Client: My target is the gliding motility-associated protein GldC from Bacteroidota. How does the starting minibinder sit on it?

Target: MRKTQITVNVELDENHIPEKMTWHAQDGGIEAQETKATMISVWDDKTMEALRIDLWTKDMPVDHMKRFFHQILVSLGHTYQRATGEDDVAQWLEEKAEEFAVKSAIKM

Starting binder: SKYTQDPMGNFFVNQTFLNIYLAASAYKGGASKEELKEGAKKIIKLIKKALKFMSPEDQEEFLEDVRKDIKKKFNQ

Structure prediction before any mutation:
């Protein structure tokens, strides 16, 4: 059996607000890389729920957060296609990511 | 999962297609020649990292899908 880990370390301030985050994925050559935002989603088979933890540091700029959401939406479309083979729905997701970019003013 | 089931392989595959999308967006938005060159270099590096997690057959499929995606995204 081969095991691997993906780890996010979170440093909190006195009010328990994220101040600094690093992430690690040694099999991919990532060690203690800093990030200002992390979104974790896990599937719970018992409840049939997507469980989510969304974290960002105090110094994450709002415009960077908008770009982060946009790139997540694009990537979800690509992941959906690879996971399901449903090309029509995956294309629809990418079209919605494009609409998001316009509505959020990332694109003109 | 298409091409590879390795978690880091999937990470590099995802980053490849994301960066193709971003490069095509930059091209349509009038990005400079230098910016487009840097985007292309990044895509090539990501492809090379992804290939390390694939059998030869999966590598061929991945590369063909990358070529198709580049053509599609840059022709729109």
């Amino acid at each position: 059996m081969r095991k691997t880990q993906i780890t996010v370390n979170v440093e909190l301030d006195e009010n328990h607000i994220p101040e600094k985050m690093t992430w690690h994925a040694q099999d991919g050559g990532i060690e203690a890389q800093e990030t200002k935002a992390t979104m974790i989603s896990v599937w719970d088979d018992k409840t049939m729920e997507a469980l989510r933890i969304d974290l960002w540091t105090k110094d994450m700029p709002v415009d960077h957060m908008k770009r982060f959401f946009h790139q997540i939406l694009v990537s979800l479309g690509h992941t959906y296609q690879r996971a399901t083979g449903e090309d029509d729905v995956a294309q629809w997701l990418e079209e919605k990511a494009e609409e998001f970019a316009v509505k959020s003013a990332i694109k003109m | 999962s298409k091409y590879t089931q390795d978690p880091m392989g999937n990470f590099f595959v995802n980053q490849t297609f994301l960066n193709i999308y971003l490069a095509a967006s930059a091209y349509k938005g009038g990005a400079s020649k230098e910016e487009l060159k840097e985007g292309a270099k990044k895509i090539i590096k990501l492809i090379k990292k992804a290939l390390k997690f694939m059998s030869p057959e999966d590598q061929e499929e991945f590369l063909e899908d990358v070529r198709k995606d580049i053509k599609k995204k840059f022709n729109q």

Consultant: None of these binders has been made or assayed, so the structures and binding effects are all predictions. The binder lays its first helix along the target. At one end, its Met8, Phe11 and Phe12 cover a patch that includes target Trp23, Gly28 and Ile30. Further along, its Phe17, Leu18, Tyr21 and Leu22 lie against the target helix carrying His70, Gln71, Val74 and His78. The binder's opening loop rests on target Arg82, and its third helix reaches target Gln91 and Glu94. Each step mutates the best design so far, the parent.

Client: What does K33E do?

Consultant: Predicted affinity is essentially unchanged. Position 33, in the binder's second helix, has no lasting contact with the target as lysine or glutamate, which may be why reversing its charge matters little. The mutation is not kept.

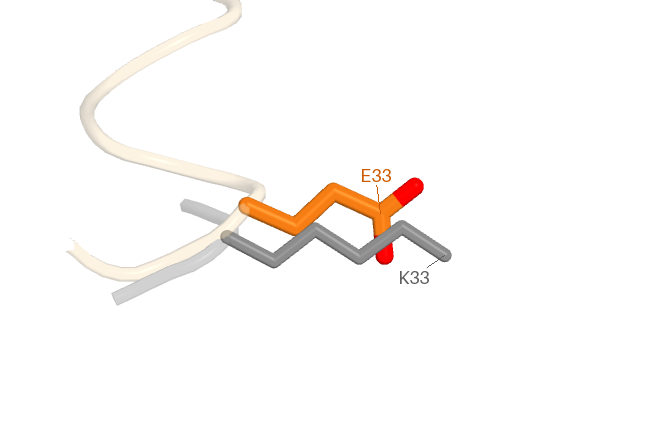
K33E, with the old side chain gray and the new one orange; target residues, otherwise blue, are too distant to appear. Here and below, any dashes link polar atoms that lie close in one sampled model; only those that persist from model to model count as bonds in the text.

Client: And K41E/K73R?

Consultant: The calculation has no real preference, so the parent stays. Binder position 41, in helix 2, engages nothing on the target either way. In helix 3, Arg73 keeps the lysine's salt bridge to target Glu94 and adds a hydrogen bond to target His78, with no evident net benefit.

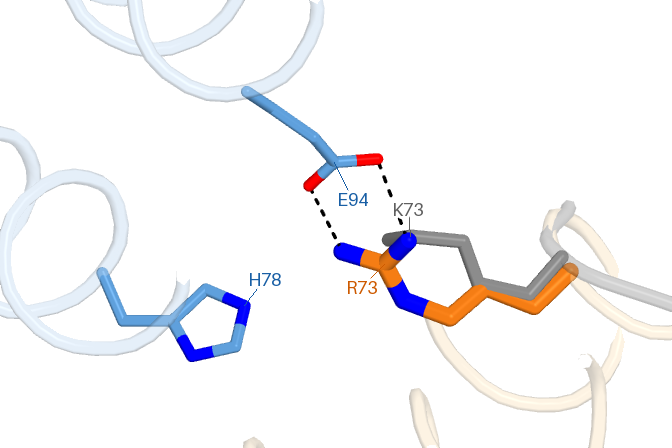
K73R beside target His78 and Glu94.

Client: How does D6P/L22Y fare?

Consultant: It is predicted to weaken binding and is dropped. In the parent, loop residue Asp6 grazes target Arg2, and Leu22 rests against target Gln71. The variant cannot be placed reliably, so its contacts are unknown. Proline may constrain the loop, or tyrosine may be too bulky, but the two effects cannot be separated.

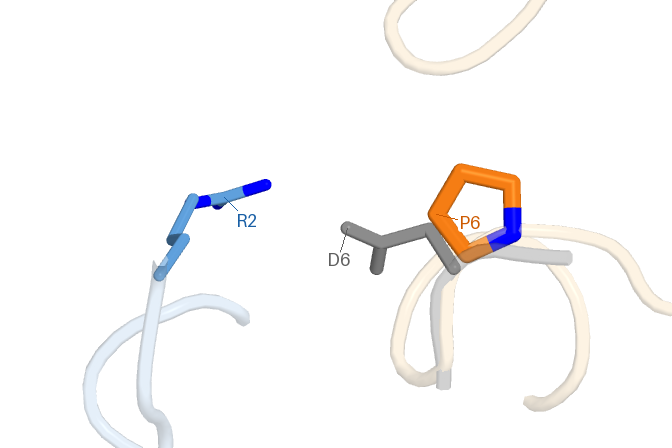
D6P near target Arg2, with the variant laid onto the parent's pose.

Client: What about N14Q/K73M?

Consultant: The predicted effect is neutral, and neither is kept. Binder Asn14, in helix 1, hydrogen-bonds to target Ser75; the longer glutamine bonds to that residue's backbone and to target Thr79. Uncharged Met73 gives up the salt bridge to target Glu94, which binder Lys72 takes over. The binder also loses packing from Lys2 and Tyr3 onto target Arg82, and from Tyr21 onto Glu94. Gains and losses may cancel.

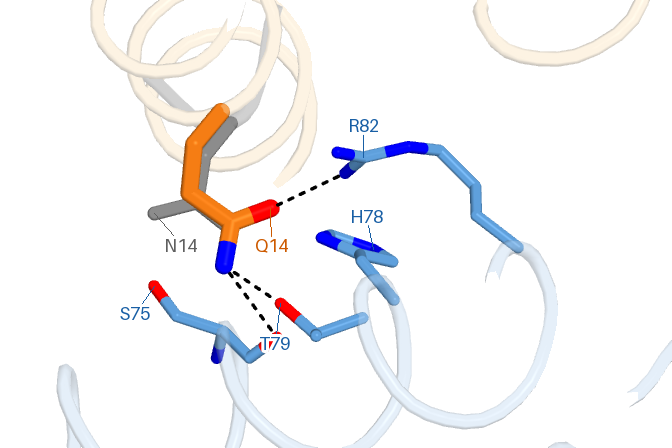
N14Q among target Ser75, His78, Thr79 and Arg82.

Client: What happens with K2D/M8V?

Consultant: Predicted affinity stays level, so the parent stands. Binder Asp2 forms a salt bridge with target Arg82, where lysine only leaned against it. Binder Met8 spans target Ala25, Asp27 and Gly28, while the shorter valine reaches only Gly28, and binder Pro7 now meets target Thr4. Better charge pairing may offset the reduced coverage.

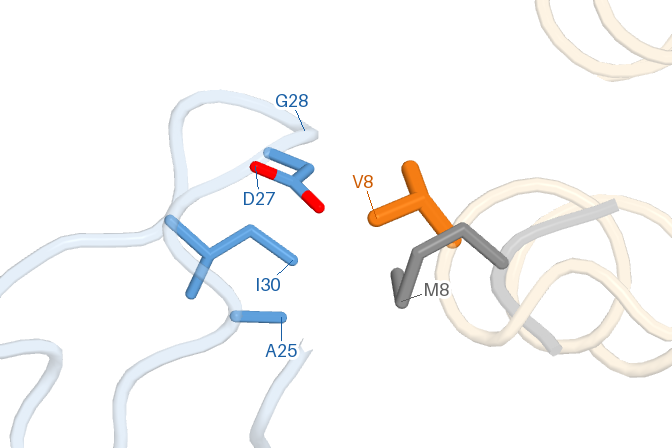
M8V beside target Ala25, Asp27, Gly28 and Ile30.

Client: And K2H/Y21W?

Consultant: The calculation disfavors it, and it is set aside. The parent's Lys2 touches target Arg82, while its Tyr21 nestles against target His70, Val74 and Glu94 and hydrogen-bonds to His70 and Glu98. No dependable pose emerges for the variant. Tryptophan is larger and lacks the hydroxyl, a plausible cause, though His2 may contribute.

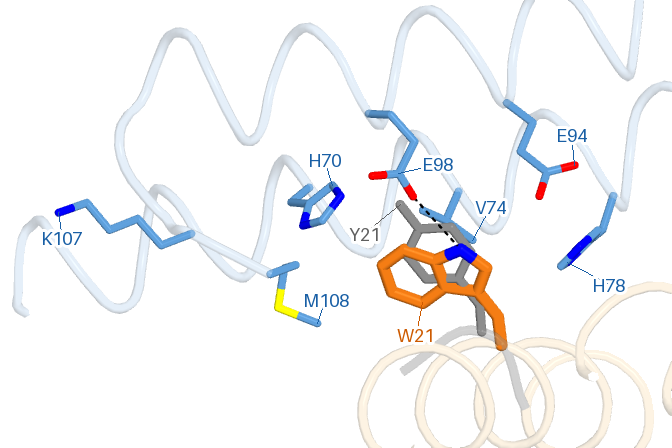
Y21W with nearby target residues including His70, Val74, Glu94 and Glu98.

Client: How about M8Y/G29V?

Consultant: Predicted affinity is higher, and this becomes the parent. Binder Tyr8 still covers target Asp27 and Gly28, and trades Ala25 for packing and a hydrogen bond with target Thr4. A ring tipped with a hydroxyl seems suited to this partly polar patch. Binder position 29, in helix 1, makes no stable contact before or after, although valine could steady a helix relative to glycine. Either mutation may contribute.

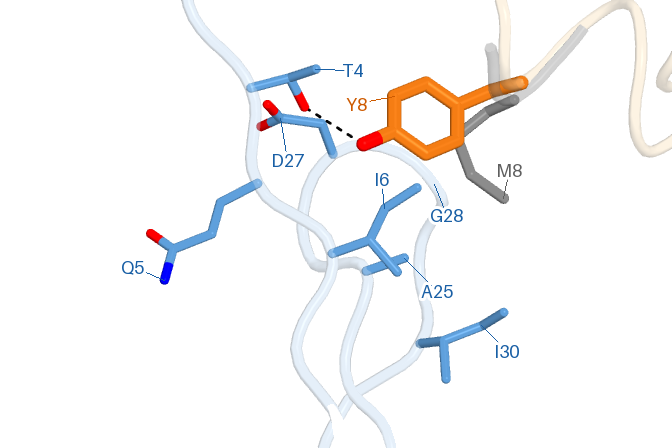
M8Y with nearby target residues including Thr4, Ile6, Asp27 and Gly28.

Client: What does Y3H/F12L do?

Consultant: It is expected to reduce affinity, so neither is carried forward. Binder Tyr3 lies against target Arg82, and binder Phe12 now only skims target Gly28. The variant's placement is uncertain. Both side chains shrink, which could cost packing at the interface or within the binder.

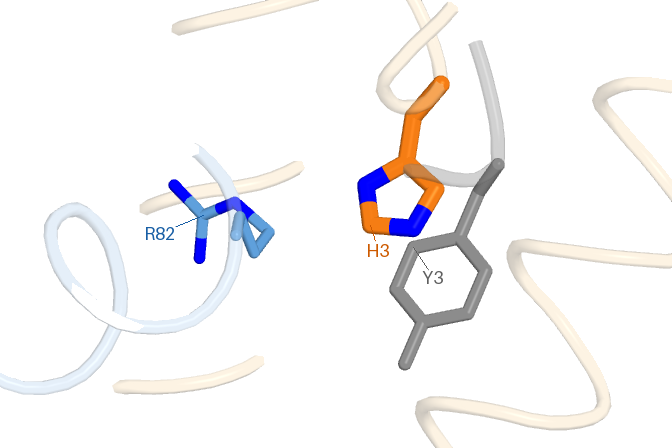
Y3H beside target Arg82.

Client: And Y21H alone?

Consultant: Predicted affinity is much lower, and the parent is retained. With no trustworthy pose, the reason is an inference: histidine is shorter and more polar than tyrosine, and probably cannot both cover target Val74 and reach target His70 and Glu98. Here the loss traces to a single position.

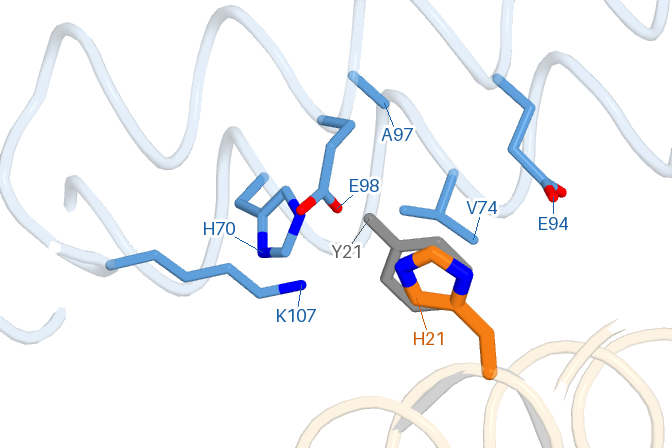
Y21H laid onto the parent's pose, near target His70, Val74, Glu94 and Glu98.

Client: What about S1P/Y21H?

Consultant: The predicted effect is again strongly negative, and the pair is discarded. Binder Ser1 only brushes target Arg82 in the parent, and the variant has no clear placement. Losing Tyr21 is enough to account for the result, with no sign that proline compensates.

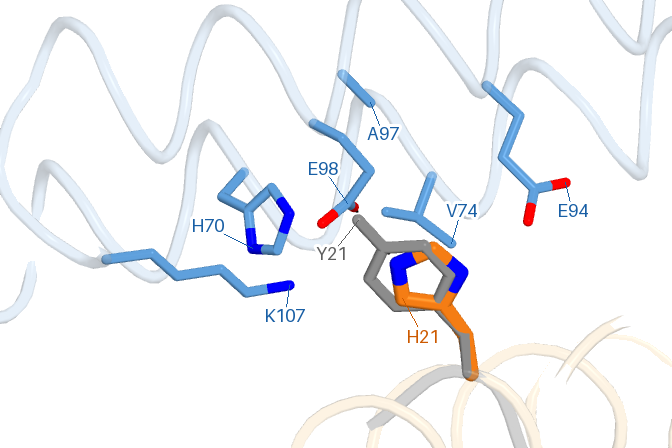
Y21H in the double mutant, near target His70, Val74, Glu94 and Glu98.

Client: How does F17W/S25R fare?

Consultant: It is predicted to strengthen binding, and both helix 1 mutations join the parent. Binder Trp17 rests on target His78 as phenylalanine did, with a broader ring. Ser25 hydrogen-bonds to target Lys107, whereas Arg25 lies along target Glu98, forms a salt bridge with it and bonds to the backbone of target Ile106. Binder Asn10 also replaces Val13 against target Arg82. Arginine's reach and charge look useful, but tryptophan may share the credit.

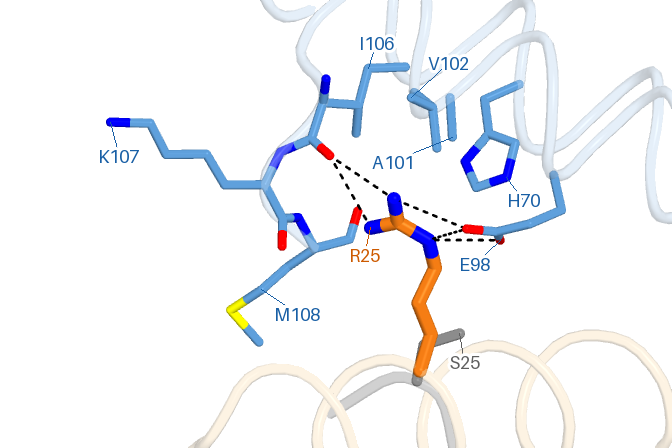
S25R with nearby target residues including Glu98, Ile106 and Lys107.

Client: And N14Q/R25D?

Consultant: Predicted affinity is lower, so the parent holds. Binder Asp25 pairs with target Lys107, but loses arginine's contacts and puts a negative charge near target Glu98. Binder Gln14 keeps asparagine's current hydrogen bond to target Thr79 and adds contacts with target Ser75 and His78. Since glutamine appeared in a neutral step earlier, position 25 is the likelier cause.

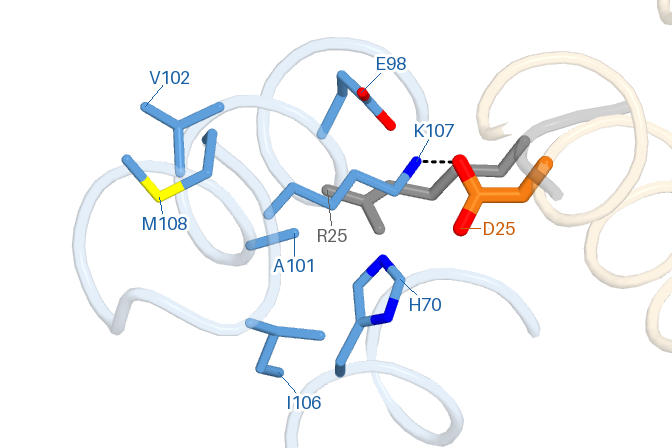
R25D with nearby target residues including Glu98, Ile106 and Lys107.

Client: What happens with T16V?

Consultant: The calculation favors it, and it is carried forward. Neither side chain at this helix 1 position holds a target contact, and the only gain is binder Ser1 settling against target Arg82. The contacts do not readily explain the result; replacing a hydroxyl with a methyl might improve the binder's own packing.

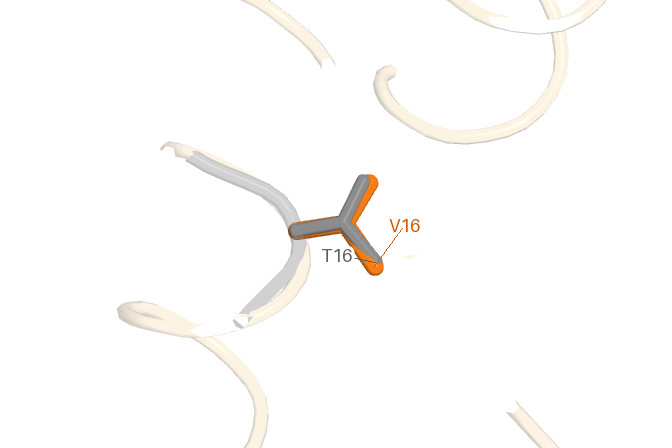
T16V, with no target residue close enough to draw.

Client: How about N14D/E60K?

Consultant: This is expected to enhance affinity and becomes the parent. Binder Asn14 by now only grazes target Ser75, His78 and Thr79, while the negatively charged Asp14 forms a salt bridge with target Arg82. Binder position 60, in helix 3, stays out of steady contact, and binder Lys72 loses its hydrogen bond to target Gln91. The salt bridge is the visible gain, but its effect is not isolated.

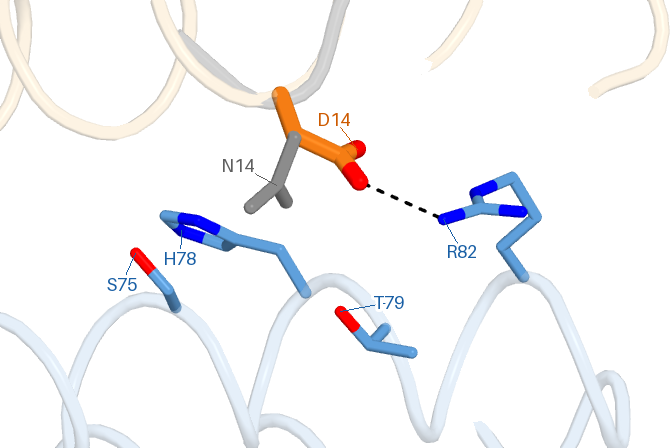
N14D among target Ser75, His78, Thr79 and Arg82.

Client: What does D14G do?

Consultant: Predicted affinity hardly moves, and Asp14 stays. Glycine loses the salt bridge to target Arg82 and offers no replacement contact. That suggests the bridge is dispensable, and that the preceding gain may owe something to binder Lys60 or to removing asparagine.

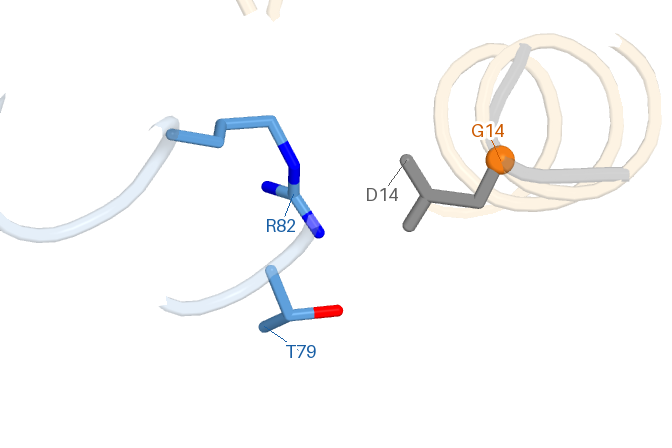
D14G beside target Thr79 and Arg82.

Client: And F12Y/G39K?

Consultant: No clear change in binding is predicted, so neither is adopted. Binder Tyr12 turns a glancing contact with target Gly28 into a hydrogen bond to its backbone, while position 39, in helix 2, remains unengaged. The new bond may merely replace one to water.

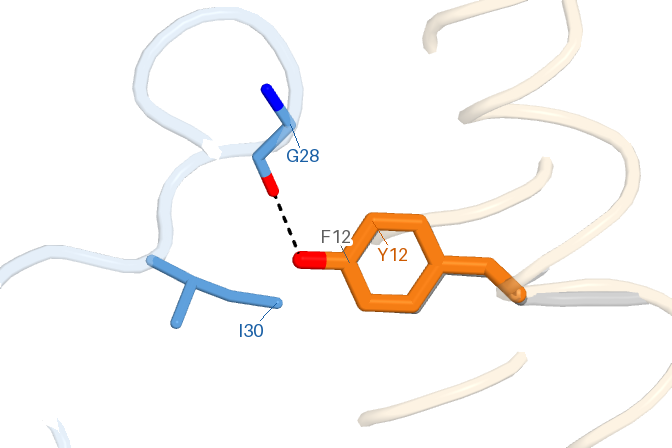
F12Y beside target Gly28 and Ile30.

Client: Which design comes out best overall?

Consultant: The one carrying M8Y/N14D/T16V/F17W/S25R/G29V/E60K. Its predicted affinity is much higher than the starting design's, and its interface is modelled with confidence.

Final binder: SKYTQDPYGNFFVDQVWLNIYLAARAYKVGASKEELKEGAKKIIKLIKKALKFMSPEDQKEFLEDVRKDIKKKFNQ

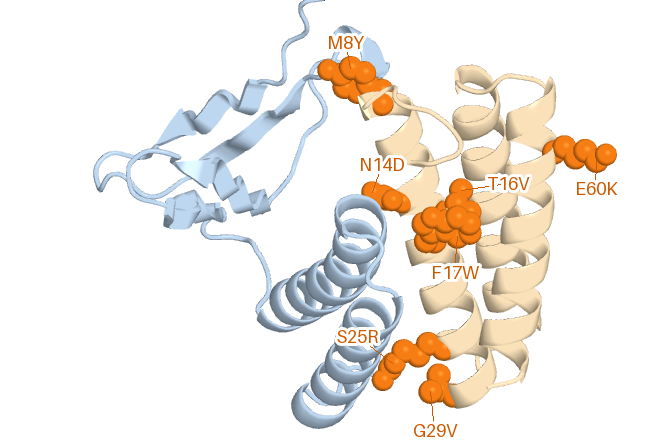
The final complex, with the target pale blue, the binder pale orange and the mutated side chains as orange spheres.

Client: So what does this target want from a binder?

Consultant: The predictions favor a helix with an aromatic and aliphatic face, edged by complementary charges. The clearest preference is tyrosine at binder position 21, covering target Val74 and bonding to target His70 and Glu98. Around it, binder Trp17, Leu18 and Leu22 cover target His78, Val74 and Gln71. Toward one end, binder Tyr8 bonds to target Thr4, and binder Phe11 sits on target Trp23 and Ile30. Toward the other, a long, positive Arg25 meets target Glu98, and binder Val29 and Glu35 touch target Met108. Valine is favored at binder position 16 despite making no direct contact.

The salt bridges from binder Asp14 and Lys73 appear more negotiable, and extra hydrogen bonds do not reliably raise predicted affinity. The calculations argue most strongly against histidine at 21. With less certainty, because those mutations came in pairs, they also disfavor tryptophan at 21, aspartate at 25, and the combinations D6P/L22Y and Y3H/F12L.